# Side-chain changes in a nanobody against a GFA family protein

A leucine on one strand of the target, a GFA family protein from Rhizobium rosettiformans, lies between the CDR1 and CDR3 loops of the 112-residue nanobody examined here. All structures and binding effects described are computed rather than measured.

Target sequence: MTKLSELQGVRRLRGGCMCGAVAYEITDRFLYAMNCHCSKCRRTTGSAFKPIAGVAVEDFAVTAGSEALFRHGDPEGIHDMHCRTCGSLIYSWIAENGSVKVHVPMGTLSDPPSMKPSMHIFVGSKASWYEILDDLPQFEEFPD

Starting nanobody: EVQLVESGGGLVQAGGSLRLSCVASGIISSSHPIAWYRQPPGNERDWVATIFFKVASYADSVKGRFTVSRDNAKNTLYLQMNSLEPEDTATYYCWDYQNEIWGQGTLVTVSS

Co-folded model of the target and the binder:
């Protein structure tokens, strides 16, 4: 795996859980950033939506506390990794169609990312008590 | 093997415009994001703009001045840069997330 510093000129962002047991780094080179309103994202975060940073697997690493991670979901497919101590969702493993992406809930970042969410997805499942007030594009499911 | 070649850089006065091109030697899927980054002299590469499907996103510093677009038939990504400022001086790179490759870069110098 090529380290971020070896890629020259792309900075690292730090993040972690609430209790400090789990820390990670990601490259400030997101595939995408979006707010997902699907029911799974709402339930796993307890929020109106999950603000997702999508990164290549090579751009993400748990830097401390990997033994404190708890997996929920399909080990071979899509699963969520939580801190077992404080419950924070740290990342989701998205294995589909022979490729893997990592989704990081942006609320766990300690450093400001360059890319901010640029769209809302799965708005067809949006919480009825939440109103989107920005002018970002909204999609009932995923953009095509 | 896919290669990316940026072009269109040069010297321009503040307030001017340039259009950069990034030509891919192979097919780039519209379902994967492709982006522009820039590296100011002596600094790290900063994200500028990404196009993912038809949704473009921009760094705050360039919103309203820069426009990214894609011509899938030509495997080309464009960056239209308007109202250029000296702070936009940098080497501009395109980045293909699918193939994990950078182009060679094209230098943009904005003089006051």
């Amino acid at each position: 795996m090529t380290k971020l510093s070896e890629l020259q000129g792309v900075r690292r962002l730090r993040g972690g859980c609430m209790c400090g047991a789990v820390a990670y780094e990601i490259t400030d080179r997101f595939l995408y950033a979006m707010n997902c309103h699907c029911s799974k994202c709402r339930r796993t975060t307890g929020s109106a939506f999950k603000p997702i940073a999508g990164v290549a697997v090579e751009d993400f690493a748990v830097t401390a506390g990997s033994e404190a991670l708890f997996r929920h979901g399909d080990p071979e497919g899509i699963h969520d990794m939580h801190c077992r101590t404080c419950g924070s969702l740290i990342y989701s493993w998205i294995a589909e169609n022979g490729s893997v992406k990592v989704h990081v809930p942006m609320g766990t970042l300690s450093d400001p990312p360059s890319m901010k969410p640029s769209m809302h997805i799965f708005v067809g499942s949006k919480a009825s008590w939440y109103e989107i007030l920005d002018d970002l594009p909204q999609f009932e499911e995923f953009p095509d | 093997e896919v290669q990316l070649v940026e072009s269109g850089g040069g010297l321009v006065q503040a307030g001017g415009s340039l259009r950069l091109s990034c030509v891919a030697s192979g097919i780039i899927s519209s379902s994967h994001p492709i982006a522009w980054y820039r590296q100011p002299p002596g600094n790290e590469r900063d994200w500028v703009a990404t196009i993912f499907f038809k949704v473009a996103s921009y760094a705050d510093s360039v919103k309203g001045r820069f426009t990214v677009s894609r011509d899938n038939a030509k495997n080309t990504l464009y960056l239209q840069m308007n109202s250029l400022e000296p702070e936009d001086t940098a080497t501009y790179y395109c980045w293909d997330y699918q193939n994990e490759i950078w182009g060679q870069g094209t230098l943009v110098t904005v003089s006051s």

Residues are numbered sequentially along each chain, without an antibody scheme. The leucine is target L31. To one side, the binder's CDR2 meets target Y32, M34 and the C-terminal tail; to the other, CDR3 faces target R29 and E58. Each mutant is compared with the template, the best design so far, and every change is in the binder.

(1) Carrying F52→R in CDR2 and W95→F in CDR3, the modelled complex appears far less stable than the template. F52 rests against target Y32 and M34 in the template, and W95 against target R29. The mutant cannot be placed reliably. Charge in a nonpolar patch or a smaller ring beside R29 could each be responsible.

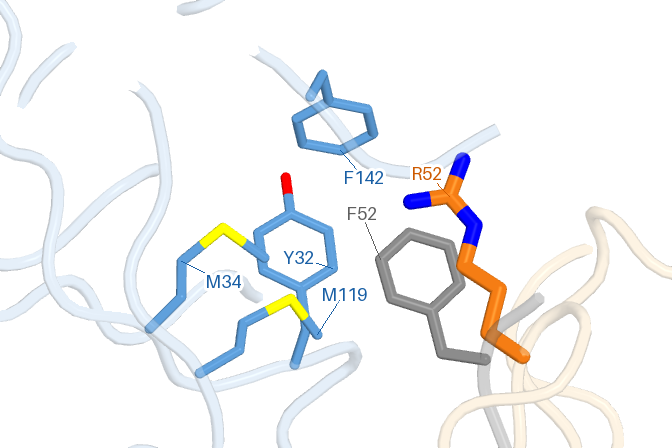
F52→R, overlaid on the template's pose, near target Y32, M34, M119 and F142, with the old side chain gray, the new one orange and target residues blue. Dashes in these pictures mark polar contacts in a single prediction; some don't hold up in repeat predictions, and the text doesn't count them.

(2) P33→R in CDR1 is predicted to compromise binding severely. The compact proline lies against target L31, whereas the arginine mutant finds no dependable binding position. A long, charged side chain probably fits poorly so close to the leucine.

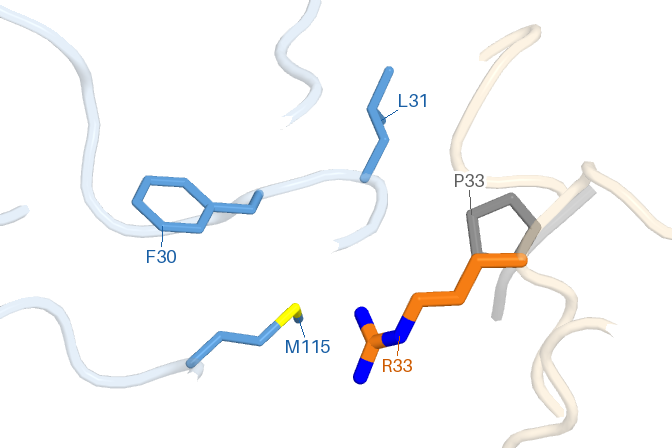
P33→R with target F30, L31 and M115.

(3) Relative to the template, S57→Y in CDR2 with E100→R in CDR3 seems to strongly disfavor predicted complex formation. S57 only grazes target M115 and S118, and E100 sits near the like-charged target E58. The mutant's placement is uncertain, and the effects of added bulk and reversed charge cannot be separated here.

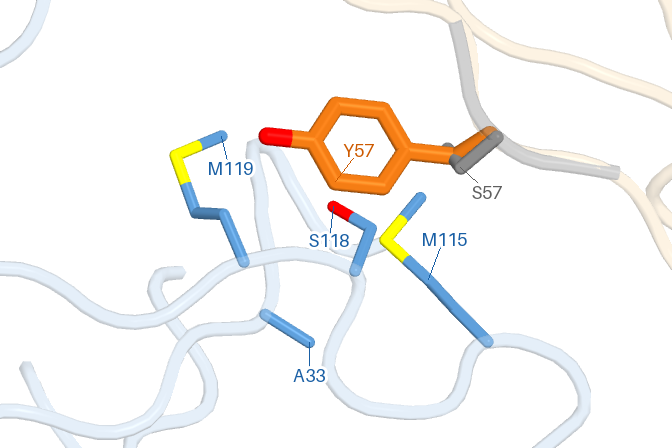
S57→Y, overlaid on the template's pose, near target A33, M115, S118 and M119.

(4) With Y97→D in CDR3, the computed complex appears more stable. The tyrosine contacts target R29, F30 and L31 and hydrogen-bonds to the F30 backbone. The aspartate keeps only L31 of these but forms a salt bridge with target K101. That pairing may outweigh the losses, which include binder T50 against target M115 and binder F52 against target M34. This mutant becomes the template.

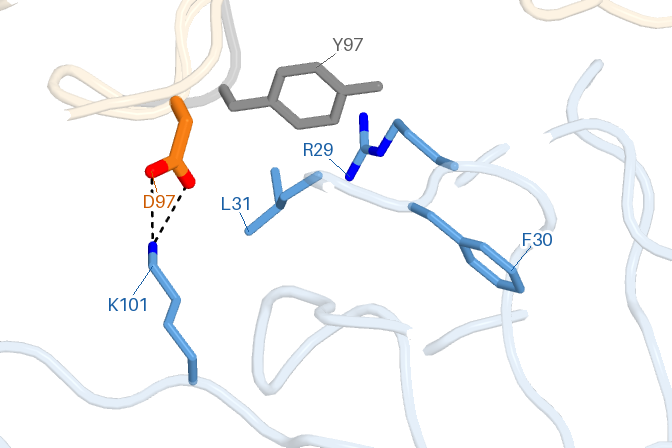
Y97→D with target R29, F30, L31 and K101.

(5) Together, F52→I and D97→W appear to weaken predicted binding sharply. They remove both the ring lying on target Y32 and the carboxylate paired with target K101. No reliable arrangement emerges, and either change could account for that.

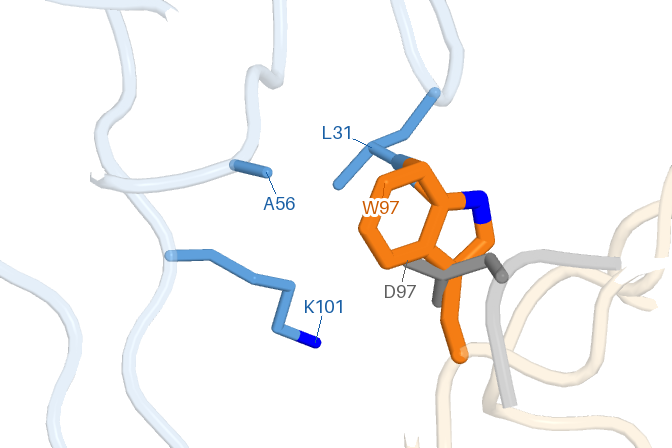
D97→W with target L31, A56 and K101.

(6) F52→Y is expected to leave complex formation essentially unaffected. The tyrosine preserves the contact with target Y32 and also reaches target M34. The patch apparently accepts a ring with or without a hydroxyl. The template keeps F52.

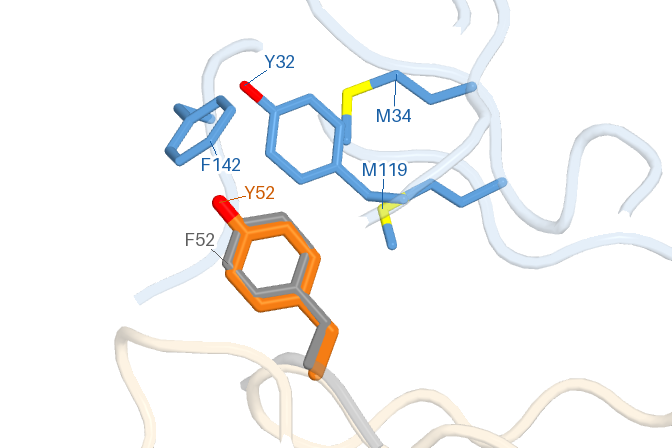
F52→Y with target Y32, M34, M119 and F142.

(7) Carrying P33→S, the modelled complex appears more stable than the template. Serine retains the contact with target L31 and adds a hydrogen bond to its backbone, plausibly because it is small and, unlike proline, can donate one. Elsewhere, binder R45, T50 and F52 gain contacts with target V10, M115 and F142, respectively, while binder V55 leaves target S118. The change is carried forward.

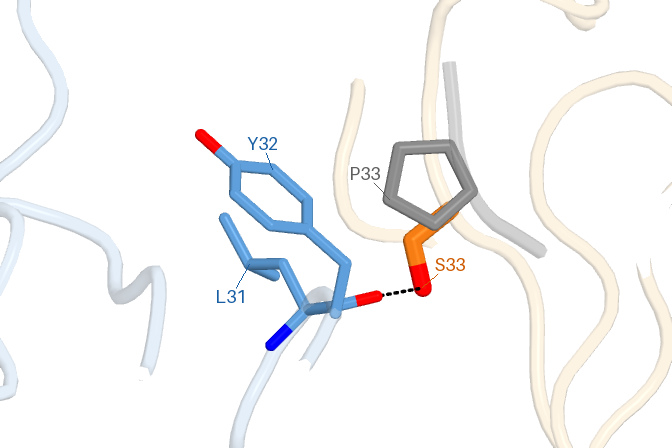
P33→S with target L31 and Y32.

(8) E100→R on its own is predicted to boost binding. The glutamate's unfavorable proximity to target E58 gives way to a salt bridge with target D59, which likely explains the gain. There are costs: R100 approaches the positive target R29, binder D97 loses its bridge to target K101 and nears D59, and binder R45 leaves target V10. The mutant becomes the template. This result casts suspicion on S57→Y in mutant 3, although the background there differs.

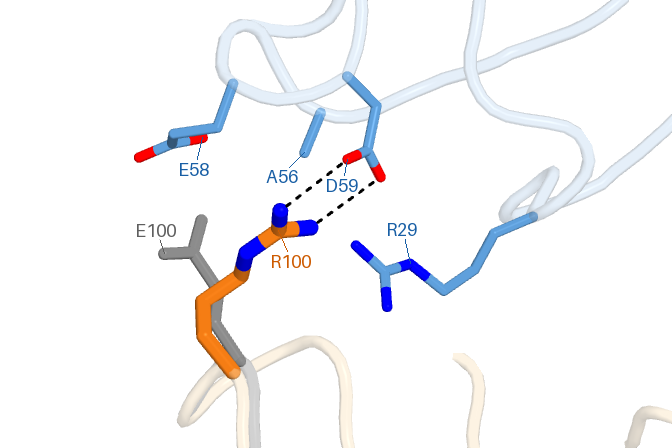
E100→R with target R29, A56, E58 and D59.

(9) S33→W seems to disfavor computed complex formation heavily. The template's serine hydrogen-bonds to the backbone of target L31, while the tryptophan mutant has no well-defined placement. Taken with the arginine of mutant 2, this suggests little room at position 33.

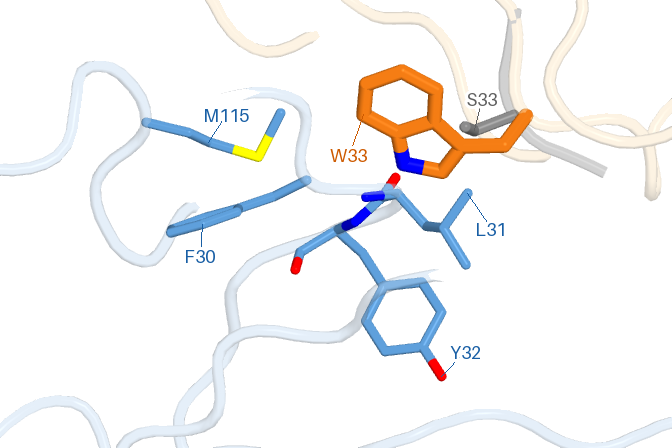
S33→W, overlaid on the template's pose, near target F30, L31, Y32 and M115.

(10) With F52→M and D97→E, the predicted complex appears much less stable. Methionine still meets target Y32 but loses target F142. Glutamate stays on target L31 and is no longer close to target D59. The lost aromatic contact may matter, but the longer acid could also contribute.

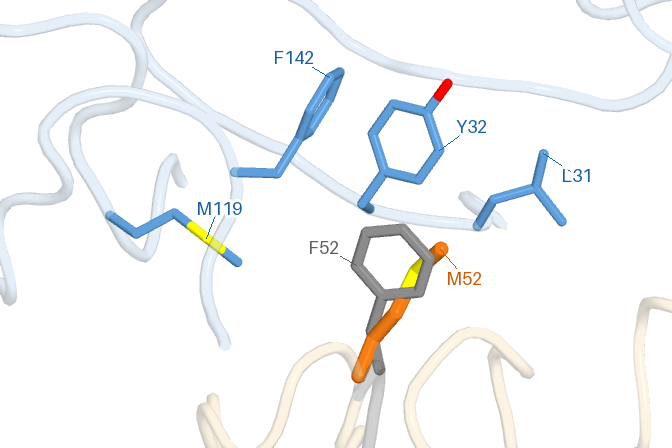
F52→M with target L31, Y32, M119 and F142.

(11) S57→F is predicted to impair binding greatly. Where serine just brushes target S118, phenylalanine contacts target Y32, A33, M115 and S118, and binder E44 loses target R11. The added contacts do not explain the decline; the ring may crowd a position better left small.

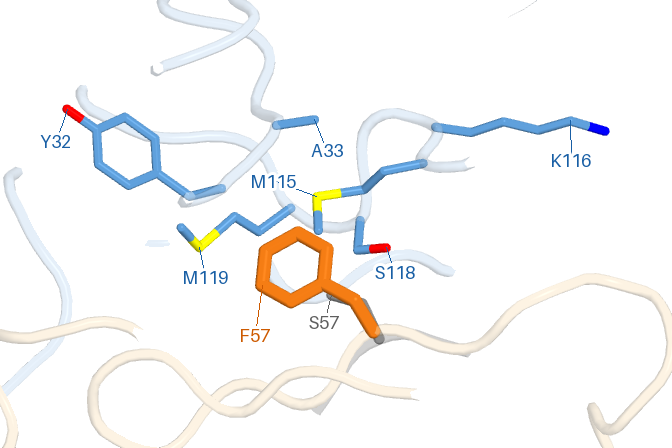
S57→F with target Y32, A33, M115, K116, S118 and M119.

(12) Relative to the template, T50→I in CDR2 is expected to make complex formation far less favorable. Isoleucine keeps the threonine's contact with target M115 and adds target L31. Binder R45 regains target V10, and binder D97 is no longer near target D59. These apparently benign shifts leave the result unexplained.

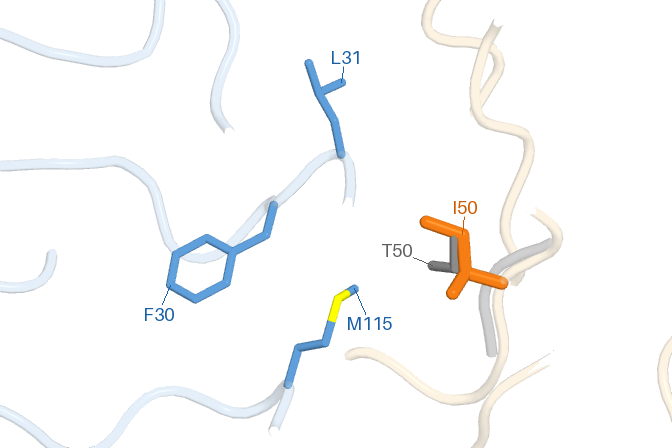
T50→I with target F30, L31 and M115.

(13) Carrying D97→Q and R100→E, the computed complex appears far less stable. Glutamine remains against target L31, which binder W95 now also touches. Position 100 trades its salt bridge with target D59 for renewed repulsion from target E58. That agrees with mutant 8, though the glutamine's share is unknown.

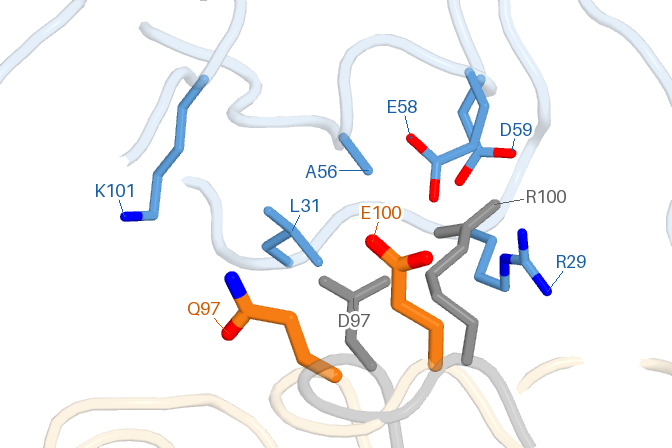
D97→Q and R100→E with target R29, L31, A56, E58, D59 and K101.

(14) H32→Y in CDR1 with F53→K in CDR2 appears to improve predicted binding. The histidine has no persistent target contact, whereas the tyrosine lies against target K101. The lysine keeps the phenylalanine's contacts with target F142 and P143 but not D144, and binder F52 regains target M34. A positive charge may suit the acidic tail, though no salt bridge forms there. Neither change can be credited alone, and both enter the template.

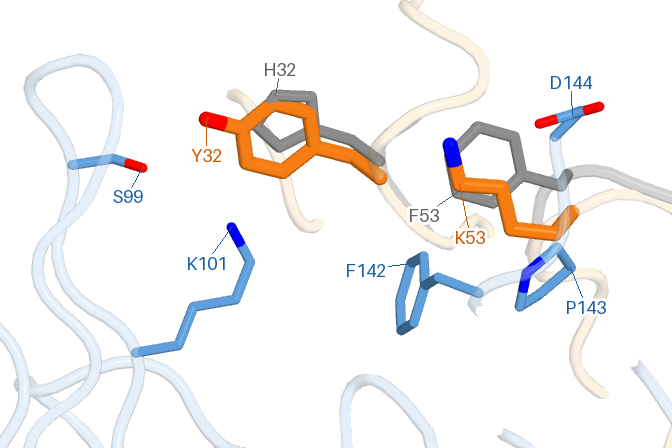
H32→Y and F53→K with target S99, K101, F142, P143 and D144.

(15) S57→D seems to disfavor modelled complex formation. Serine lightly touches target M115 and S118, while aspartate settles against S118. Binder R45 gains a hydrogen bond to the backbone of target Q8, which binder W102 also contacts. These gains do not account for the decline, but like the two aromatics, aspartate may be too intrusive here. S57 stays.

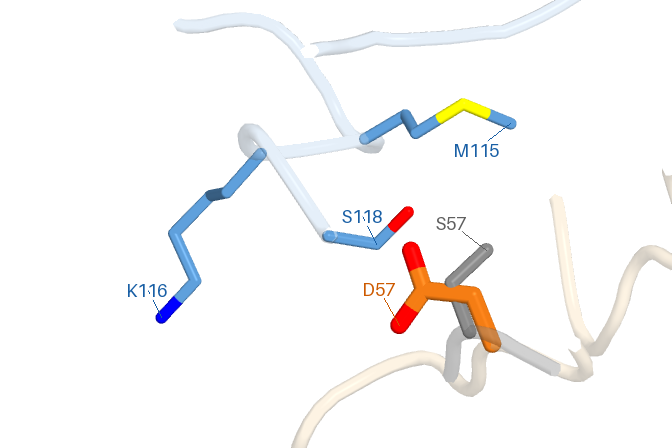
S57→D with target M115, K116 and S118.

The best design overall is mutant 14, which carries H32→Y, P33→S, F53→K, Y97→D and E100→R. It is predicted to bind far better than the starting nanobody, with a confidently modelled interface.

Final nanobody: EVQLVESGGGLVQAGGSLRLSCVASGIISSSYSIAWYRQPPGNERDWVATIFKKVASYADSVKGRFTVSRDNAKNTLYLQMNSLEPEDTATYYCWDDQNRIWGQGTLVTVSS

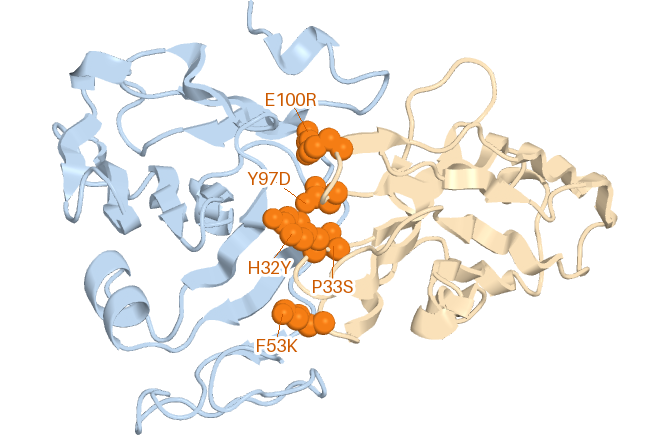
The final complex, with the target pale blue, the binder pale orange and side chains that differ from the start as orange spheres.

Around target L31, the predictions favor short polar side chains: serine at binder position 33, bonding to the backbone, and aspartate at 97, although its bridge to target K101 does not persist. Position 100 prefers arginine to glutamate opposite target E58 and D59. An aromatic ring suits position 52, against target Y32, M34 and F142, though nonaromatic replacements are tested only alongside other changes. Binder Y32 and K53 are favored as a pair.

The rest of the modelled interface is retained from the start, with its preferences largely untested. Binder Y37, W95 and W102 lie against target R29, binder W47 against target S114 and M115, and binder V55 against target M119 and F139. Binder R45 makes a backbone hydrogen bond with target G9, and binder D60 pairs with target K116.

The predictions argue against large side chains at 33, rings or an acid in place of S57, isoleucine in place of T50, and negative charge at 100. On this surface, small size and matched charge appear to count for more than additional contacts.